The target is the bacterial plasmid replication protein RepB.

Target sequence: MRLKMLKELFSAGVLRGATVIPSGNDQSAWKLMVHKLSGESVAVTVAAKPEDKIYIRLNAALMDAHRLGFRDVAVQLPEEFEREDSQRTGPLR

Starting minibinder sequence: MEEFSFTMSISVRGRNFVVKMDFEFGIYVVYEKDGDELRFLARYTSKDPESWIREFIRAVKRR

Computed backbone of the complex, before any changes:
Amino acid sequence: MRLKMLKELFSAGVLRGATVIPSGNDQSAWKLMVHKLSGESVAVTVAAKPEDKIYIRLNAALMDAHRLGFRDVAVQLPEEFEREDSQRTGPLR
Amino acid sequence: MEEFSFTMSISVRGRNFVVKMDFEFGIYVVYEKDGDELRFLARYTSKDPESWIREFIRAVKRR
């Protein structure tokens, strides 16, 4: 769902919360999930397209949540977040 | 300021952390949440939250 629609839903008081989750195995890619009071969760999309918006910086996802009106956001870390740091000593590709 | 009052919640291995943030100055204050109580743990200054979060998570796992 696009940010414009989500801002309207936030103002209507039908959104419960937001969660930033990893997008695949890349520790530099995130998605922003928005939770409805209904129990449904939807991803923020690129404009009106069905394509999920991929944030290449955690801070960008957090700023979009703030722009929607959220003041509290949950962040889910990848399972390998700390493992990748401790096991990766070579150059990145 | 209202911008400073933005909050991020992180869960690691059943432990819950709350991060209060100021996006403009890159200031992050980390607390551990125990029920309704917040206990100060650390303060970070960074324009890249992923960098300090990795270091923080490593420290959490050691305890």

Every structure and every effect on binding described here comes from computation rather than experiment.

## Mutant 1: F23H, I57F

Binder loop residue F23 rests against the target's L62, M63 and H66, while I57, in the binder's helix, meets target L77 and E82. With F23H and I57F, predicted affinity is essentially unchanged, and the starting design stays. The more polar histidine keeps only M63. F57 trades E82 for target F81, and binder K61 loses its salt bridge to E82, so gains and losses may cancel.

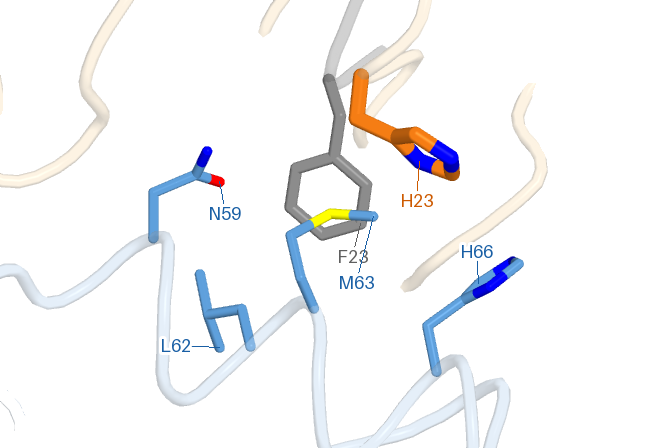
F23H, with the old side chain gray, the new one orange, and target N59, L62, M63 and H66 blue. Each close-up shows one of several predicted models, with close polar atoms joined by dashes; the description keeps to bonds found in a majority of the models.

## Mutant 2: F23L, E50D

F23L removes the same ring, and E50D shortens a helix residue that hydrogen-bonds to target W30 and the L58 backbone. The mutant scores level with the start and is set aside. L23 only grazes the target. D50 leaves W30 but bonds to the backbone of target L58 and N59, which may compensate.

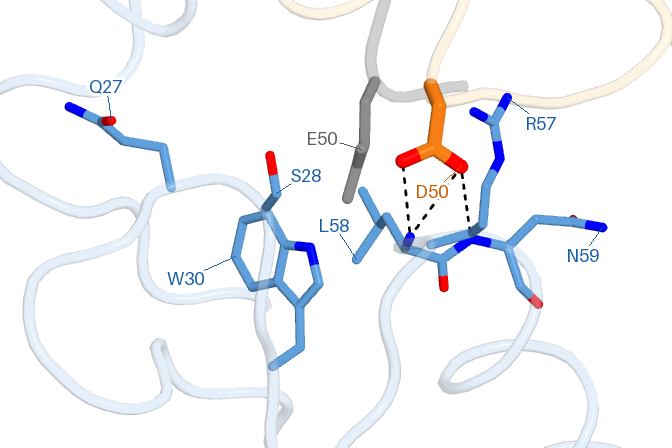
E50D beside target W30, R57, L58 and N59.

## Mutant 3: M21I, F23V, P49F

M21, on the binder's second strand, touches target L62, as F23 does, and helix residue P49 touches target N59. The combination of M21I, F23V and P49F is predicted to bind more weakly. F49 reaches target L58 and L62, but I21, V23 and binder M8 all draw back from L62. Poorer cover for this leucine is a plausible cause.

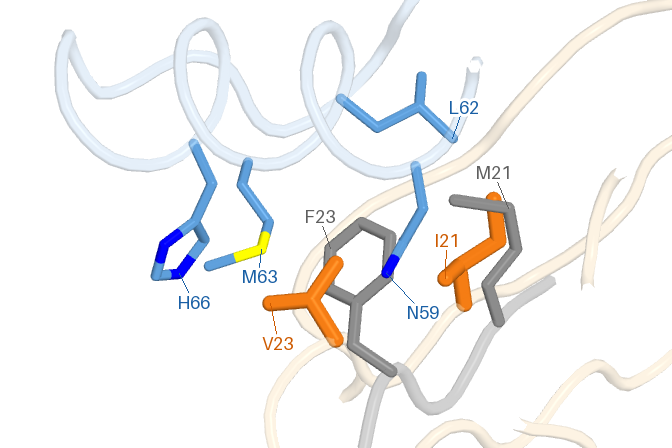
F23V and M21I near target L62, M63 and H66.

## Mutant 4: I10L, F23L

I10L alters a first-strand residue lying against target L77, and F23L again removes the ring beside target L62. The predicted effect is negative, and no reliable binding arrangement emerges. Since F23L is tolerated in mutant 2, suspicion falls on I10L, perhaps because β-branched isoleucine suits a strand better than leucine.

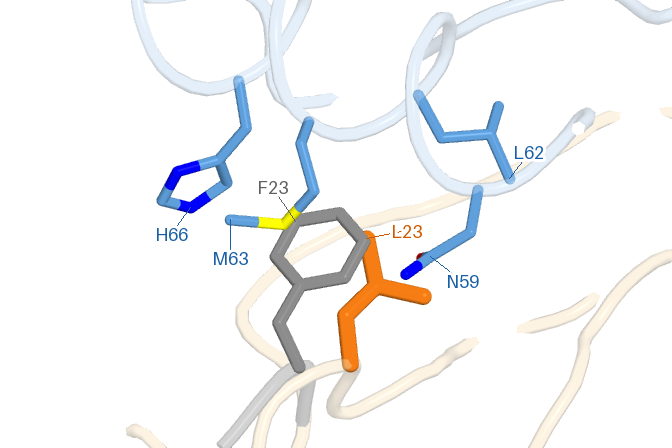
F23L with target N59, L62, M63 and H66.

## Mutant 5: S9T, P49V, I57R

Binder S9 pairs through its backbone with target strand residues V73 and V75. S9T comes with P49V, next to target N59, and I57R, next to target L77 and E82. Predicted binding hardly moves, and the start remains the best design so far. T9 preserves the pairing, V49 adds target L58 and L62, and the arginine lies along target L77 and F81. Contacts lost at binder M8, I10 and K61 may offset these additions.

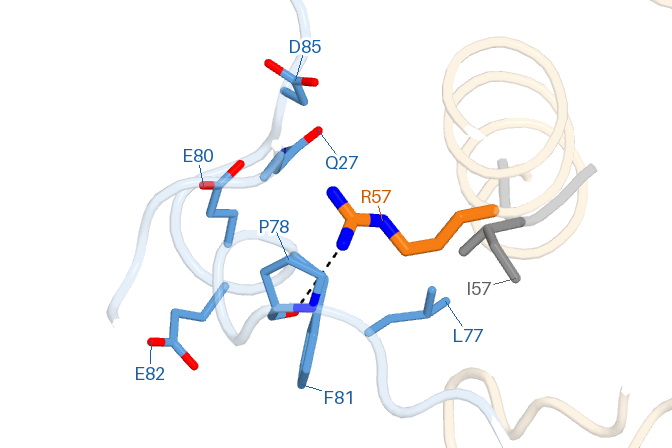
I57R among target L77, F81 and E82.

## Mutant 6: S9T, P49A

S9T again changes the paired strand, while P49A replaces the proline resting on target N59. Predicted affinity increases, making this the best design so far. Strand pairing persists, and both the A49 backbone and binder Y28 now hydrogen-bond to N59. Alanine has the backbone NH that proline lacks, and threonine favors strands, so either could contribute.

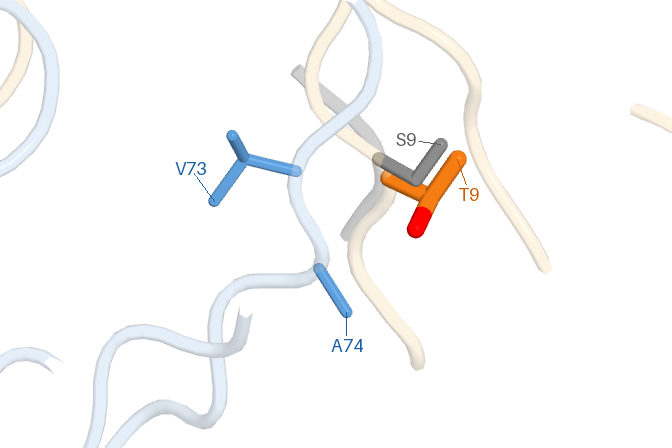
S9T opposite target V73 and A74.

## Mutant 7: F23H, D48L, K61E

In this new background, binder F23 contacts target N59, L62 and M63, loop residue D48 skims target R57 to N59, and K61 forms a salt bridge with target E82. With F23H, D48L and K61E, the design scores below mutant 6. The binder shifts, H23 and L48 find no lasting partner, and A49 loses its hydrogen bond. E61 sits near E82, so repulsion probably adds to the cost.

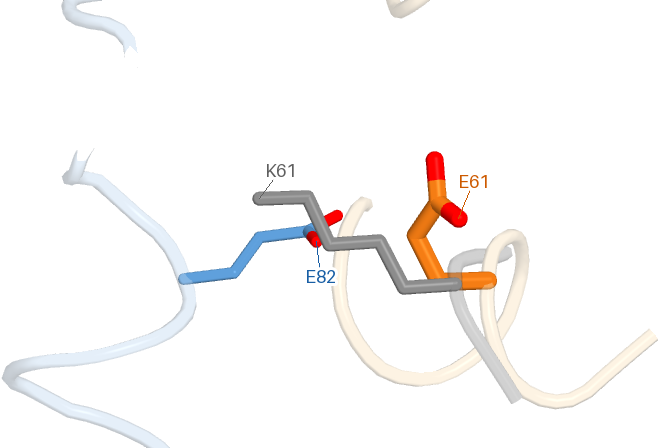
K61E near target E82, with the old binder overlaid on the new pose.

## Mutant 8: Y28A, E50R

Y28A removes the third-strand tyrosine that bonds to target N59, and E50R reverses the charge of a residue lying against target W30 and F81. Predicted affinity decreases. Alanine cannot supply the tyrosine's bond, and R50 merely brushes target Q27, S28 and F81. Either loss could account for the decline.

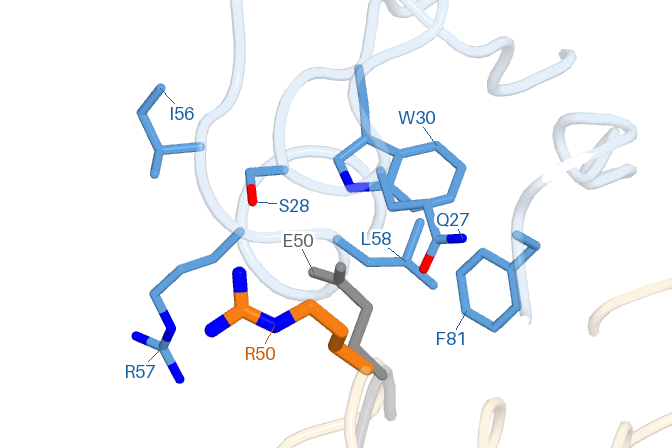
E50R near target Q27, S28, W30 and F81.

## Mutant 9: F23I, E24K

F23I changes the loop residue covering target N59, L62 and M63, and E24K changes its neighbor, which has no lasting target contact. This mutant is predicted to bind far more weakly than the best design so far. Its placement is too uncertain for contacts to explain why.

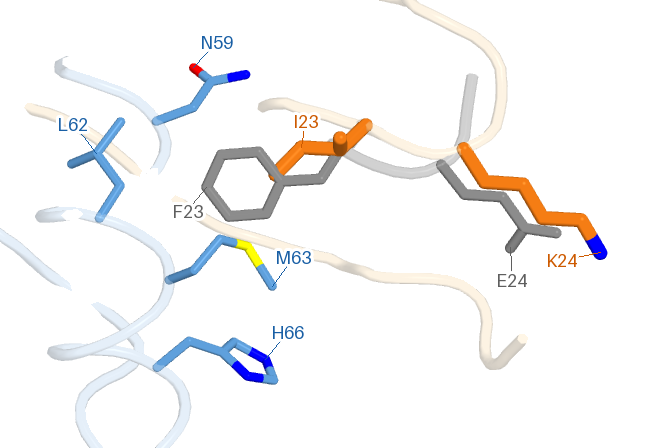
F23I and E24K with target N59, L62, M63 and H66.

## Mutant 10: T7E, T9S

Binder T7 and T9 form backbone hydrogen bonds along target R71, V73 and V75. The predicted effect of T7E with T9S is neutral, so both threonines stay. The bonds survive, and E7 also touches target D72. Pairing through the main chain probably explains the tolerance for these side chains.

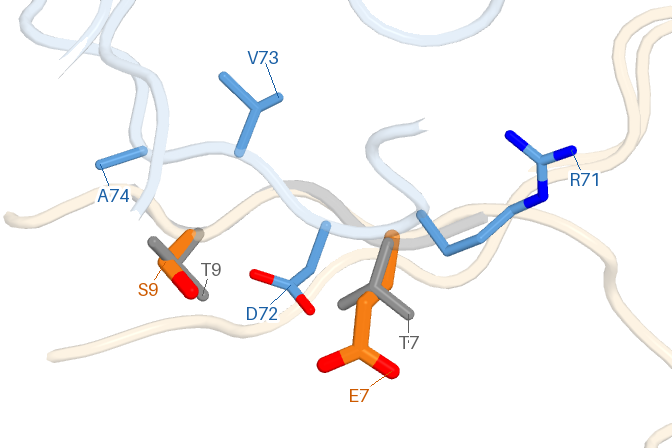
T7E and T9S along target R71, D72, V73 and A74.

## Mutant 11: F6H, T7Y, F23L

First-strand residue F6 nestles among target L62, H66, F70, R71 and V73. F6H is combined with T7Y in the paired strand and F23L over the target helix. The result scores far below the best design so far, with no dependable model of the complex. A polar histidine in a largely hydrophobic pocket is a reasonable suspect, though its effect is not isolated.

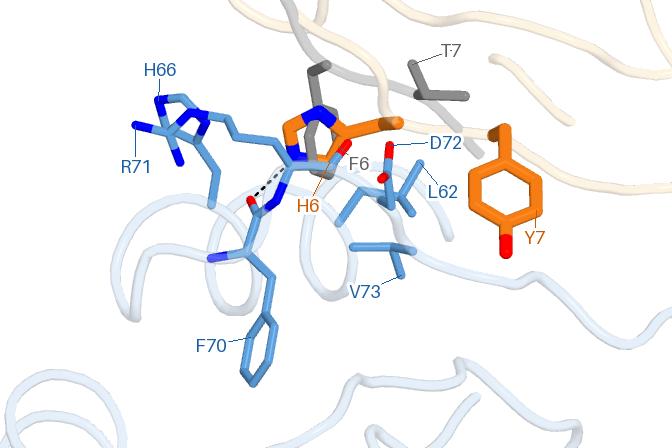
F6H and T7Y beside target L62, H66, F70, R71 and V73.

## Mutant 12: F23Y, R54K

F23Y adds a hydroxyl to the ring on target N59, L62 and M63, while R54K alters a helix residue spanning target F81, E82 and E84. The predicted effect is negative. Y23 retains only L62 and K54 only F81, suggesting that thinner packing at one or both sites is responsible.

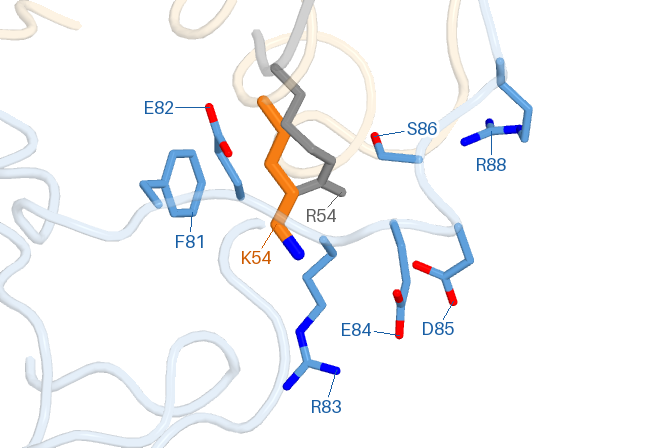
R54K near target F81, E82 and E84.

## Mutant 13: M8E, F23I, Y28I

Binder M8 lies between target L62 and V75, F23 covers the target helix, and Y28 bonds to target N59. With M8E, F23I and Y28I, predicted affinity decreases sharply, and the binder cannot be placed with confidence. Burying a charge at position 8 would be costly, and isoleucine lacks the tyrosine's hydroxyl, but the share of each replacement is unknown.

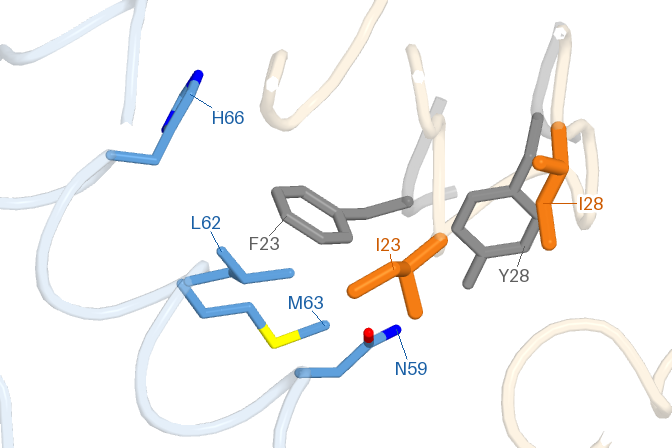
F23I and Y28I overlaid on the earlier design's pose, near target N59, L62 and M63.

## Mutant 14: D48A, R58K, K61E

D48A trims a loop residue in light contact with the target, R58K changes a helix residue with no steady partner, and K61E replaces the lysine paired with target E82. The mutant scores below mutant 6. A48 and K58 make only glancing contacts, and E61 again faces a like charge. Binder R54 gains hydrogen bonds, apparently too little to compensate. Together with mutant 7, this points to repulsion from E82.

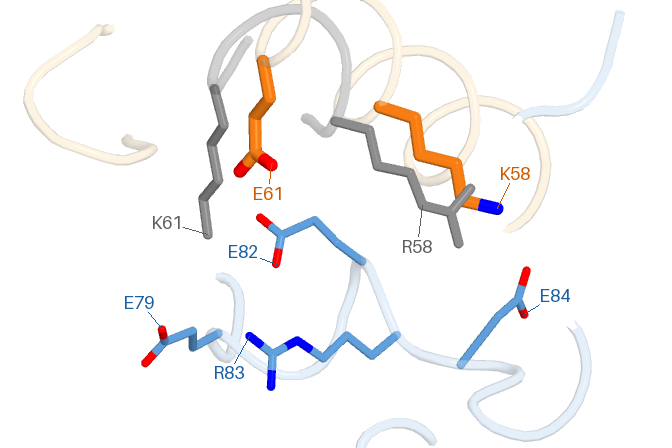
R58K and K61E beside target E79, E82, R83 and E84.

## Mutant 15: F4H, S5E, F6M

Near the binder's N-terminus, F4 has no steady contact, S5 skims target R71, and F6 occupies the pocket between target L62, H66 and V73. With F4H, S5E and F6M, the design is predicted to bind more tightly and becomes the best design so far. M6 keeps most of the pocket contacts, exchanging target F70 for A65. H4 grazes H66, while binder E3 and E5 form backbone hydrogen bonds to it. Flexible methionine may let this segment settle against the target helix, although the three replacements cannot be separated.

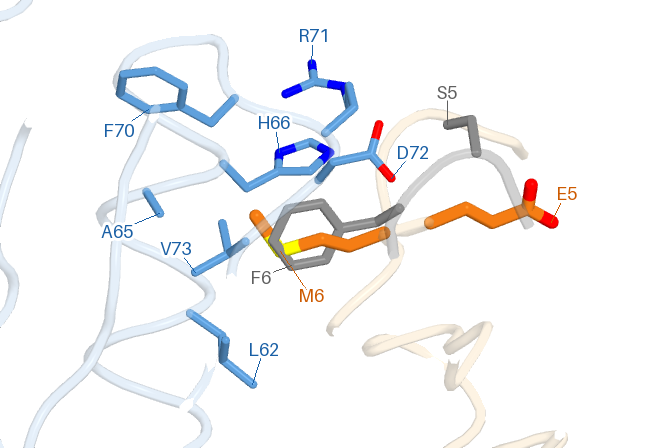
F6M and S5E among target L62, A65, H66, R71 and V73.

## Mutant 16: E5D, M6F, F23I

E5D shortens the residue bonded to target H66, M6F returns a ring to the pocket, and F23I replaces the side chain now on target L62, M63 and H66. Predicted affinity holds steady, so mutant 15 is retained. The backbone bonds to H66 disappear, but F6 fills the pocket, I23 covers target N59, L62 and M63, and binder T7 bonds to target D72. Isoleucine can thus be accommodated at position 23, suggesting that mutants 9 and 13 suffer from their other replacements or their background.

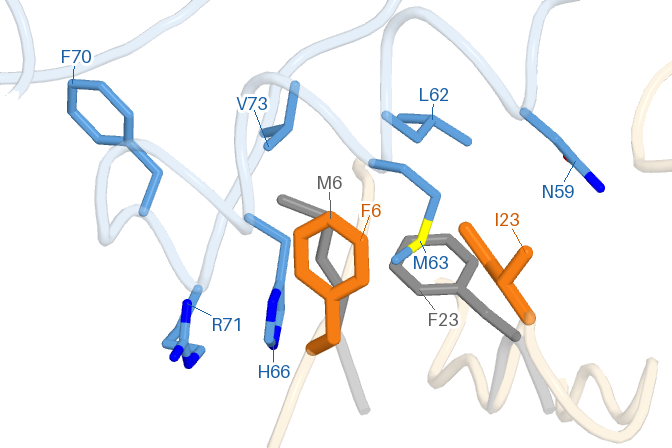
M6F and F23I with target N59, L62, M63, H66 and V73.

## Mutant 17: M1G, F23L

M1G removes a terminal side chain with no lasting target contact, and F23L replaces the ring on target L62, M63 and H66. The predicted effect is strongly positive, and both replacements are kept. L23 holds L62 and M63, and binder R54 gains a hydrogen bond to target Q27, while E5 loses its bond to H66 and E50 leaves target F81. These contacts do not readily explain so large a gain. Leucine may fit better alongside M6, since earlier F23L mutants show no benefit, but M1G could also contribute.

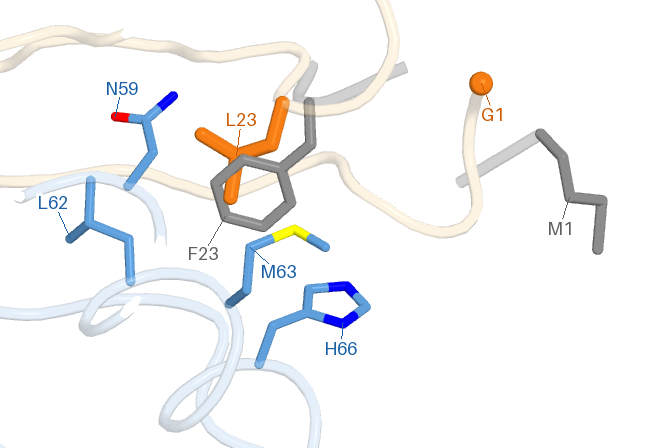
F23L and M1G, shown with target N59, L62, M63 and H66.

## What the predictions favor

The best design overall is mutant 17, which carries M1G, F4H, S5E, F6M, S9T, F23L and P49A. Its interface is modelled with confidence, and it is predicted to bind far more tightly than the start.

Final sequence: GEEHEMTMTISVRGRNFVVKMDLEFGIYVVYEKDGDELRFLARYTSKDAESWIREFIRAVKRR

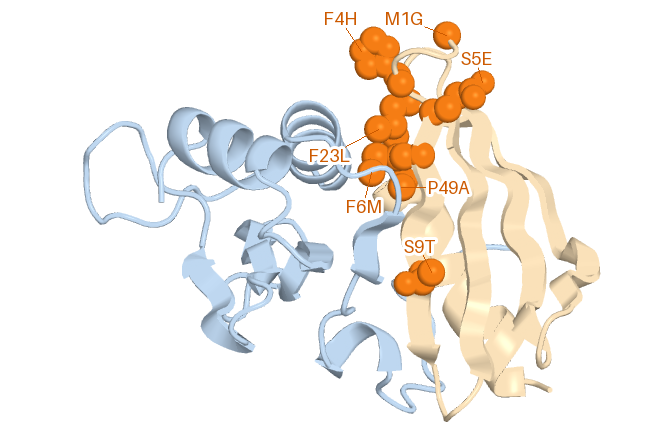
The final complex, with the target pale blue, the binder pale orange, and side chains that differ from the start as orange spheres.

The predictions favor a binder strand whose backbone at positions 7 and 9 pairs with target R71, V73 and V75, with threonine suitable at both. Hydrophobic side chains surround this pairing: methionine or phenylalanine at 6, methionine at 8 and 21, and isoleucine at 10. At 23, over target L62 and M63, leucine belongs to the best combination, though the preference appears to depend on context.

Along the binder's helix, I53 and I57 cover target L77. Polar contacts border the hydrophobic center: Y28 and the backbone of a small residue, A49, bond to target N59, E50 meets target W30, R54 reaches target Q27 and F81, and K61 places a positive charge near target E82.

The replacements to avoid are inferred from mutants with several changes. They include an acid at 61, polar or charged side chains at 6 and 8, leucine at 10, lysine at 24, and changes that uncover target L62 or strip the contacts of binder Y28, E50 and R54.